# Tuning a minibinder against a DUF2293 protein

The target is a DUF2293 domain-containing protein from Alphaproteobacteria.

Target sequence: MCPMTRRHQLEQALSLLAPTLPQWEKQAALDHAQDSPGLRRGSVQAAAWLSLVALARHHFTDYDALLEDGYSRDAARAMVCGQLNAVLLSWGCRRTVGEDDPAWSADIFPSRSSRPE

Starting binder sequence: NSLRKIAYLNLGKAQNRMEETGAAKGIKSVKEVSEILAEMIESITNAGSVEDFKKLIEEKGVISEDNKELIKIVEEFAEDYFADKEEYEREQ

The two are predicted to dock like this:
Amino acid sequence: MCPMTRRHQLEQALSLLAPTLPQWEKQAALDHAQDSPGLRRGSVQAAAWLSLVALARHHFTDYDALLEDGYSRDAARAMVCGQLNAVLLSWGCRRTVGEDDPAWSADIFPSRSSRPE
Amino acid sequence: NSLRKIAYLNLGKAQNRMEETGAAKGIKSVKEVSEILAEMIESITNAGSVEDFKKLIEEKGVISEDNKELIKIVEEFAEDYFADKEEYEREQ
């Protein structure tokens, strides 16, 4: 009998965390959790949470656009915090992200900006 | 992917309107709000038009007919989505 893969464990964790997460979003979060070096070493629960937040932040808020417009990370977080929590809530996620949440500072995606700053 | 982003960005605007107007005041739980938001995304991504969306959301019965403010916000969500979708498709 094959042991359950990390991807299967992550899928189970996402399903508990975000019961109405649609299939496209689920696969995107799983792909990120497997492709990110910082997430491959963490617990399944932490990786699921951080990948879900990163998916929402990166793809479904104005966060990256605000950074490209020159807003600081702190300002961008404050501006999109409501957007981010609305996305999470639409996925049935009861956990929210505050402006000071460590999930914001997790460096699990390289910035789209290719310039060191 | 891009249409899903358009849907979620408009969901965020709708949530802001709900907070500003108090349209969510009559909703008794976070779970109920979550179900409404989930259905907005599900229905809008399966709808071909604002009228199609209205039929889909009405069939689910997740919004009280008495909550006129929320109904208005949800309709604005759909109108904004399809306007953004049309613009996106024109730029392709």

Every structure and binding outcome described here comes from computational prediction rather than measurement.

## A38G

Problem: What happens when A38, in the binder's second helix, loses its methyl group?

Solution: A38G is predicted to bind more tightly and becomes the current lead. Alanine grazes the target's T20 and S90, while glycine keeps only the light touch on S90. With no contact gained, the benefit may come from relieving a tight fit.

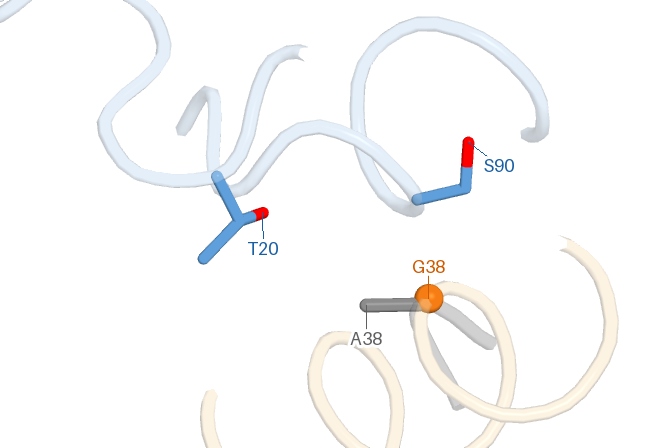
A38G beside target T20 and S90, with the old side chain in gray, the new one in orange and target residues in blue. The close-ups each come from a single predicted structure, whose polar contacts are dashed; some don't hold up in repeat predictions, and the text doesn't count them.

## I41T

Problem: How does polar threonine compare with I41 in the binder's second helix?

Solution: Predicted affinity decreases with I41T. Both side chains only brush target S90, and binder R4 even gains packing against target E25, so the contacts do not explain the loss.

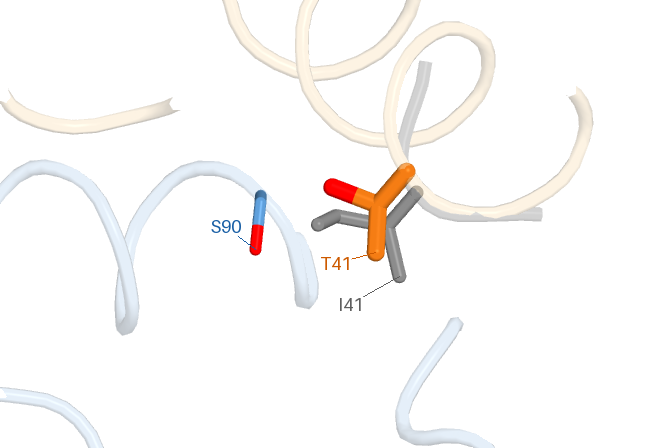
I41T near target S90.

## K5G

Problem: What follows from removing the side chain of K5, in the binder's first helix?

Solution: K5G is strongly disfavored by the calculation. Lysine rests against target H59, whereas the variant cannot be placed reliably on the target. Glycine has no side chain to supply that packing and may also loosen the helix.

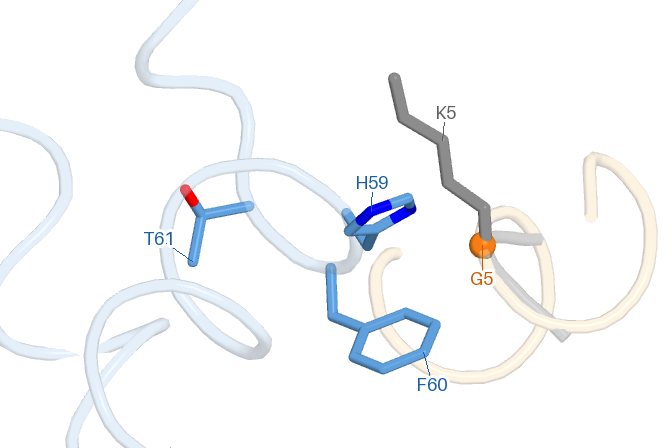
K5G overlaid on the lead's pose, with target H59, F60 and T61.

## G38Q

Problem: How does a long, polar glutamine fare at binder position 38?

Solution: G38Q is predicted to bind far more weakly than the current lead. In place of glycine's faint contact with target S90, glutamine packs against target T20 and hydrogen bonds to it. The added bulk probably costs more than these interactions return.

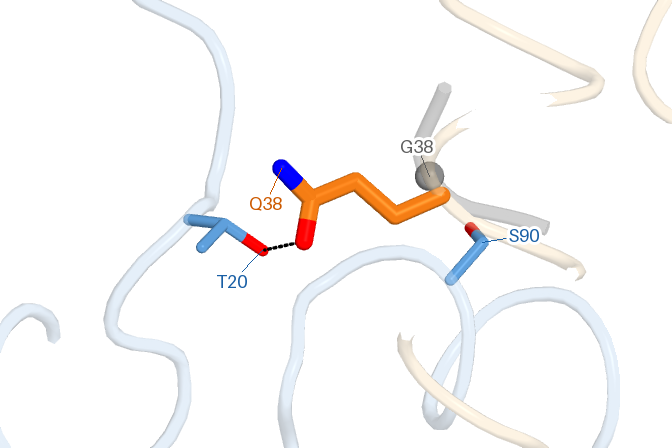
G38Q with target T20 and S90.

## Y8F

Problem: Does the hydroxyl of Y8, in the binder's first helix, matter?

Solution: Y8F is predicted to diminish binding sharply. Tyrosine nestles among target E25, F60, V87 and W91, hydrogen bonding to E25 and W91. Phenylalanine keeps the ring but cannot form those bonds, and no dependable binding mode emerges, suggesting that the hydroxyl anchors the helix.

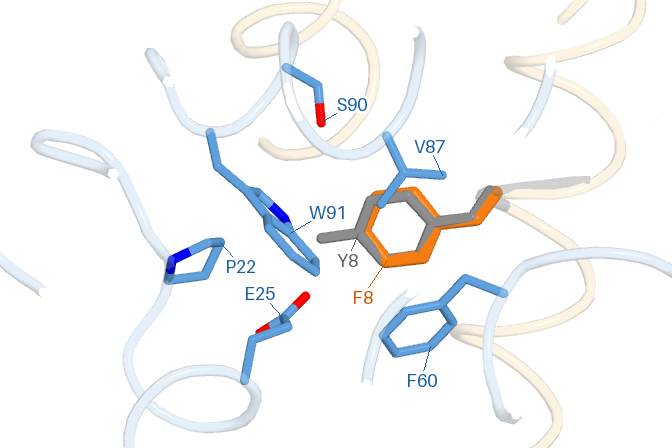
Y8F overlaid on the lead's pose, among target E25, F60, V87 and W91.

## R4D

Problem: What does reversing the charge at R4, in the binder's first helix, do?

Solution: Predicted affinity decreases steeply with R4D. Arginine lies against target W24 and forms a salt bridge with target E25, while the variant's placement is uncertain. Aspartate would likely repel the negatively charged E25.

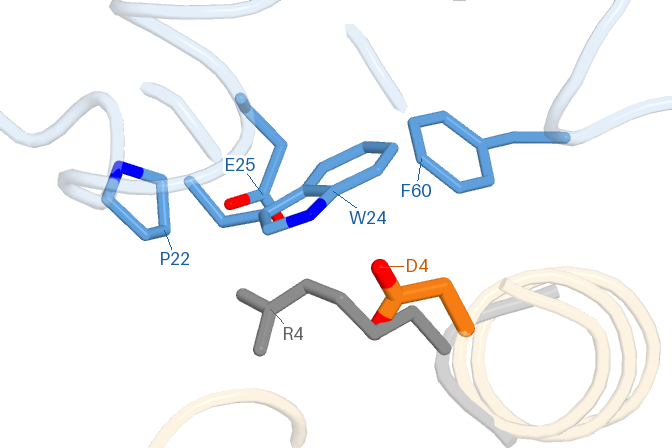
R4D overlaid on the lead's pose, near target W24 and E25.

## L11P

Problem: How does the binder's first helix respond to proline in place of L11?

Solution: The calculation heavily disfavors L11P. Leucine only skims target A86 and S90, yet the variant yields no convincing complex. Proline lacks the backbone hydrogen that helical bonding requires, so it may distort the helix carrying binder R4, K5 and Y8.

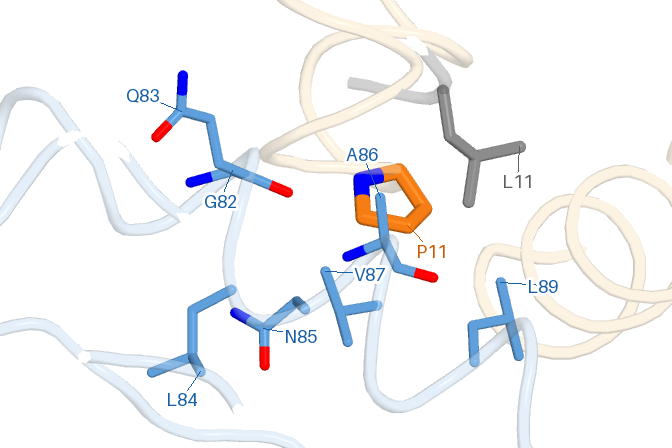
L11P overlaid on the lead's pose, near target Q83, A86 and V87.

## L9R

Problem: What if L9, in the binder's first helix, becomes a charged arginine?

Solution: L9R is predicted to bind more weakly. Leucine's packing against target T61 gives way to glancing contacts with target D62 and Q83, and binder K5 loses its hold on target H59. Merely approaching the acidic D62 apparently does not repay the lost packing.

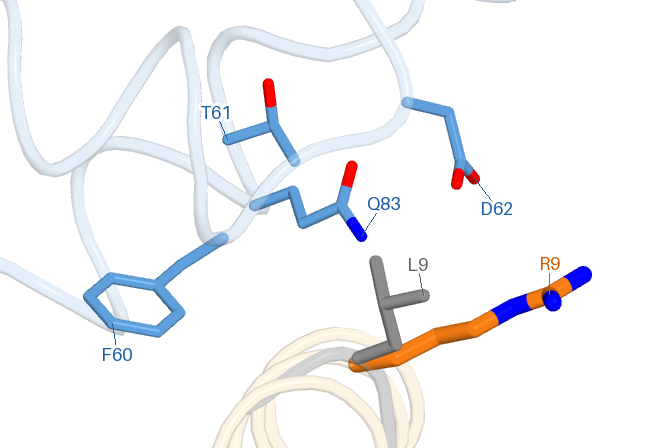
L9R with target F60, T61, D62 and Q83.

## G12A

Problem: What is the effect of adding a methyl group at G12, in the binder's first helix?

Solution: G12A is predicted to boost binding and joins A38G in the current lead. Glycine makes no lasting target contact, whereas alanine settles against target Q83. Alanine also suits helices better than glycine does, so both packing and a steadier backbone may contribute.

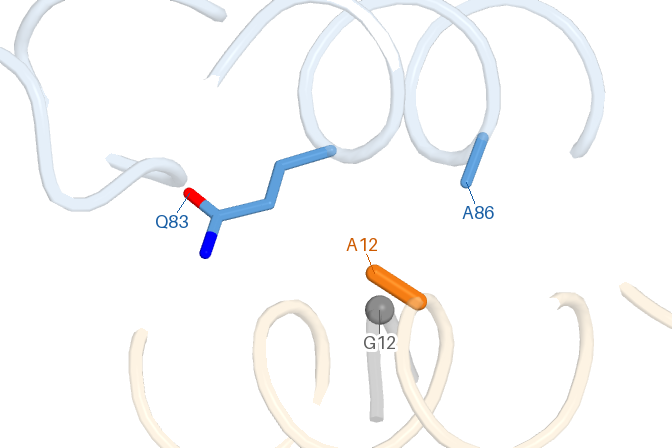
G12A beside target Q83 and A86.

## I41S

Problem: How does a small, polar serine do at binder position 41?

Solution: I41S is disfavored by the calculation. Neither the current lead's isoleucine nor serine consistently reaches the target, but packing between binder K5 and target H59 disappears. The effect may be indirect, perhaps passing through the binder's own fold.

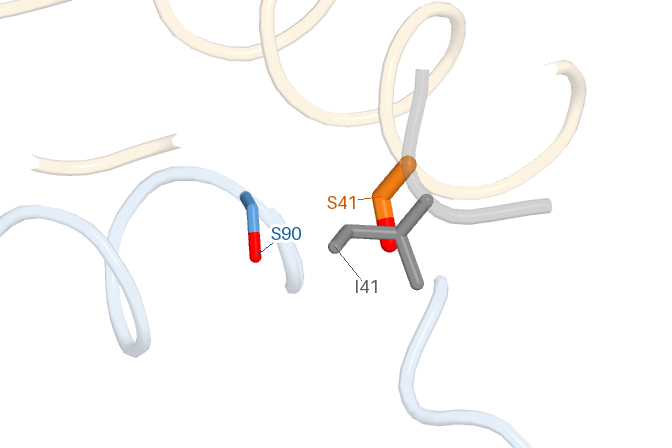
I41S near target S90.

## I41V

Problem: What about valine, one carbon smaller than isoleucine, at the same position?

Solution: Predicted affinity is essentially unchanged by I41V, so the current lead keeps I41. Neither residue engages the target steadily. Set beside threonine and serine, valine suggests that hydrophobic character matters more here than exact size.

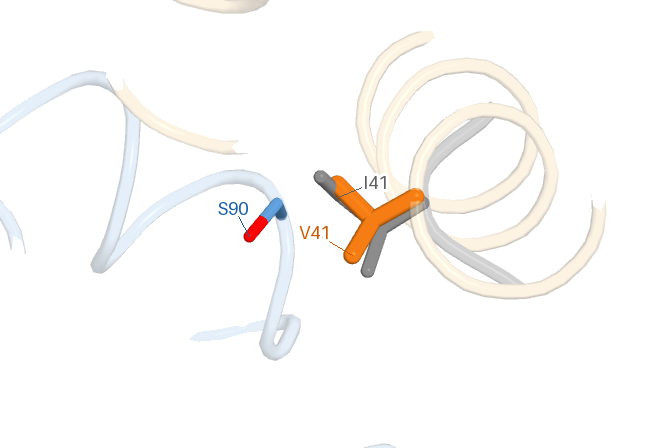
I41V near target S90.

## K5I

Problem: How does a branched, hydrophobic isoleucine compare with the binder's K5?

Solution: K5I is predicted to bind much more weakly. In the current lead, lysine lies across both H59 and F60 of the target, while isoleucine retains only F60. As with glycine, the shortfall may be in reaching H59, although the lost charge could also matter.

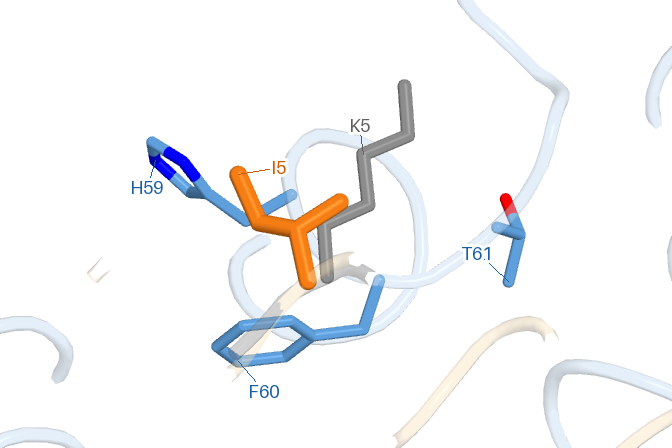
K5I with target H59, F60 and T61.

## R4N

Problem: What does neutral asparagine do in place of the binder's R4?

Solution: R4N is predicted to diminish binding greatly. Asparagine cannot reproduce arginine's salt bridge to target E25, and the variant has no well-defined bound position. Avoiding repulsion thus seems insufficient, and the site probably needs a long, positive side chain.

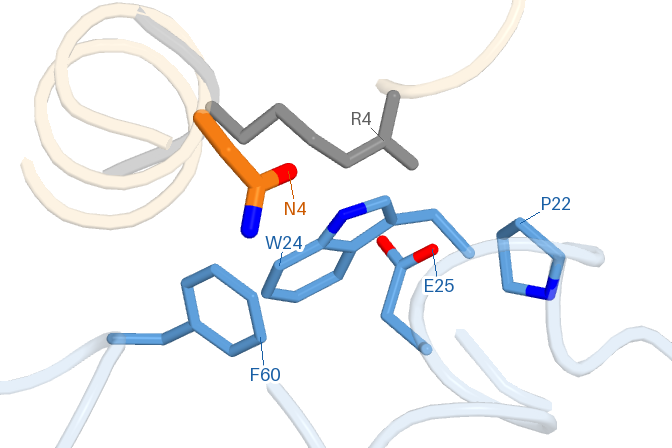
R4N overlaid on the lead's pose, near target W24 and E25.

## S34H

Problem: What happens when S34, in the binder's second helix, becomes histidine?

Solution: With S34H, predicted affinity decreases markedly. Serine sits against target L89 and hydrogen bonds to the target backbone at L89 and G92. Histidine packs against both residues but makes neither bond, plausibly because its ring cannot fit where the small hydroxyl does.

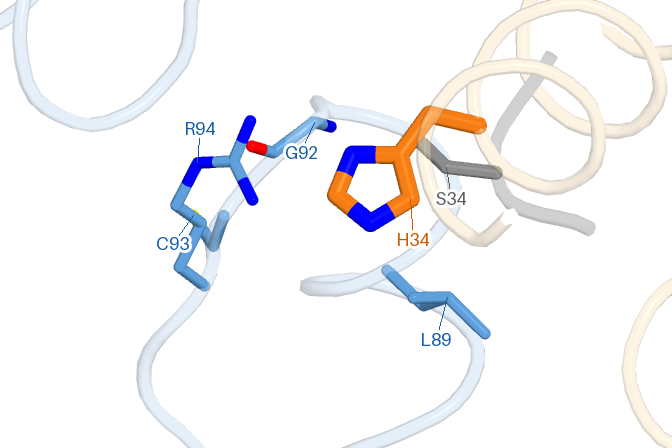
S34H beside target L89, G92, C93 and R94.

## G38L

Problem: How does hydrophobic leucine fare at binder position 38?

Solution: G38L is strongly disfavored by the calculation. Glycine just grazes target S90, whereas leucine presses against target P22. Binder V30 gains packing with target G92 and R94, but binder S34 loses both hydrogen bonds and its packing on target L89. As with glutamine, the likely trouble is bulk, which here seems to shift the second helix.

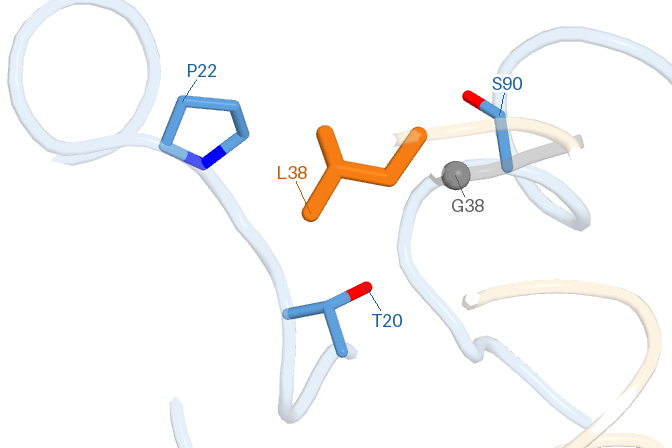
G38L with target T20, P22 and S90.

## L11W

Problem: What does a large aromatic side chain do in place of the binder's L11?

Solution: L11W is predicted to bind far more weakly. Leucine has only marginal contact with target A86 and S90, and tryptophan leaves the binder without a trustworthy docked arrangement. The double ring may be too large for the space, though the contacts cannot confirm this.

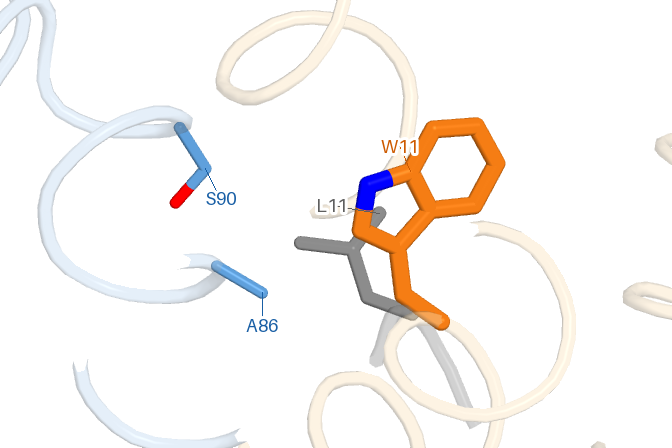
L11W overlaid on the lead's pose, near target A86 and S90.

## Q15A

Problem: What comes of shortening Q15, in the binder's first helix, to alanine?

Solution: Predicted affinity increases with Q15A, and the mutation is carried forward. Glutamine leans on target A86, which alanine scarcely reaches. Reduced contact does not itself explain the gain, but alanine may steady the helix or spare the cost of confining a flexible, polar side chain.

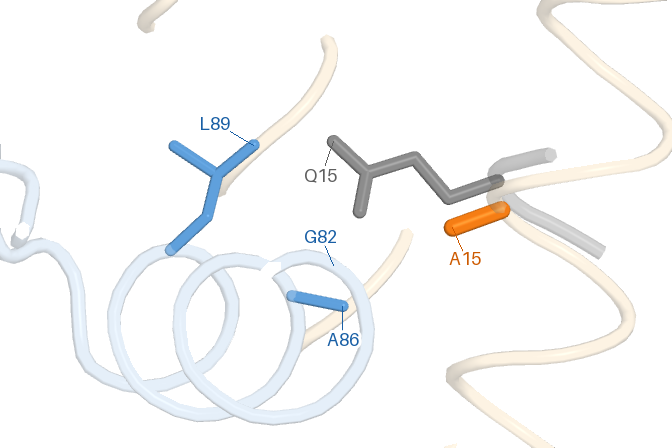
Q15A beside target G82, A86 and L89.

## A38G, G12A and Q15A together

The best design overall carries these three mutations. It is predicted to bind far more tightly than the starting binder, through a confidently modelled interface.

Final binder sequence: NSLRKIAYLNLAKAANRMEETGAAKGIKSVKEVSEILGEMIESITNAGSVEDFKKLIEEKGVISEDNKELIKIVEEFAEDYFADKEEYEREQ

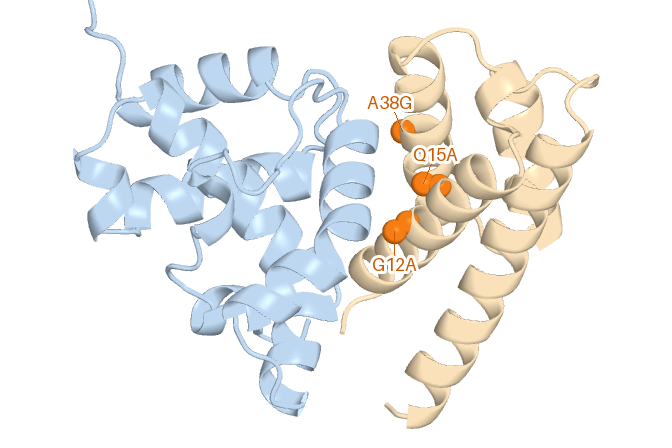
The whole final complex, with the target in pale blue, the binder in pale orange and the changes A38G, G12A and Q15A as orange spheres.

## What this target wants from a binder

On the binder's first helix, the predictions favor a positive arginine at position 4 for target W24 and E25, and a long lysine at 5 for target H59 and F60. Position 8 calls for tyrosine, which combines aromatic packing with hydrogen bonds to target E25 and W91. Leucine at 9 and alanine at 12 add packing against target T61 and Q83, respectively, and alanine is preferred to glutamine at 15.

On the second helix, they favor a small serine at 34 to bond with the target backbone, glycine at 38, and hydrophobic isoleucine or valine at 41. Binder V30 also meets target R94, and binder L37 meets target L89 and S90, though neither position is varied.

The calculations argue against bulk at 34 or 38, proline or tryptophan at 11, arginine at 9, small polar residues at 41, shorter side chains at 4 or 5, and removing the hydroxyl at 8.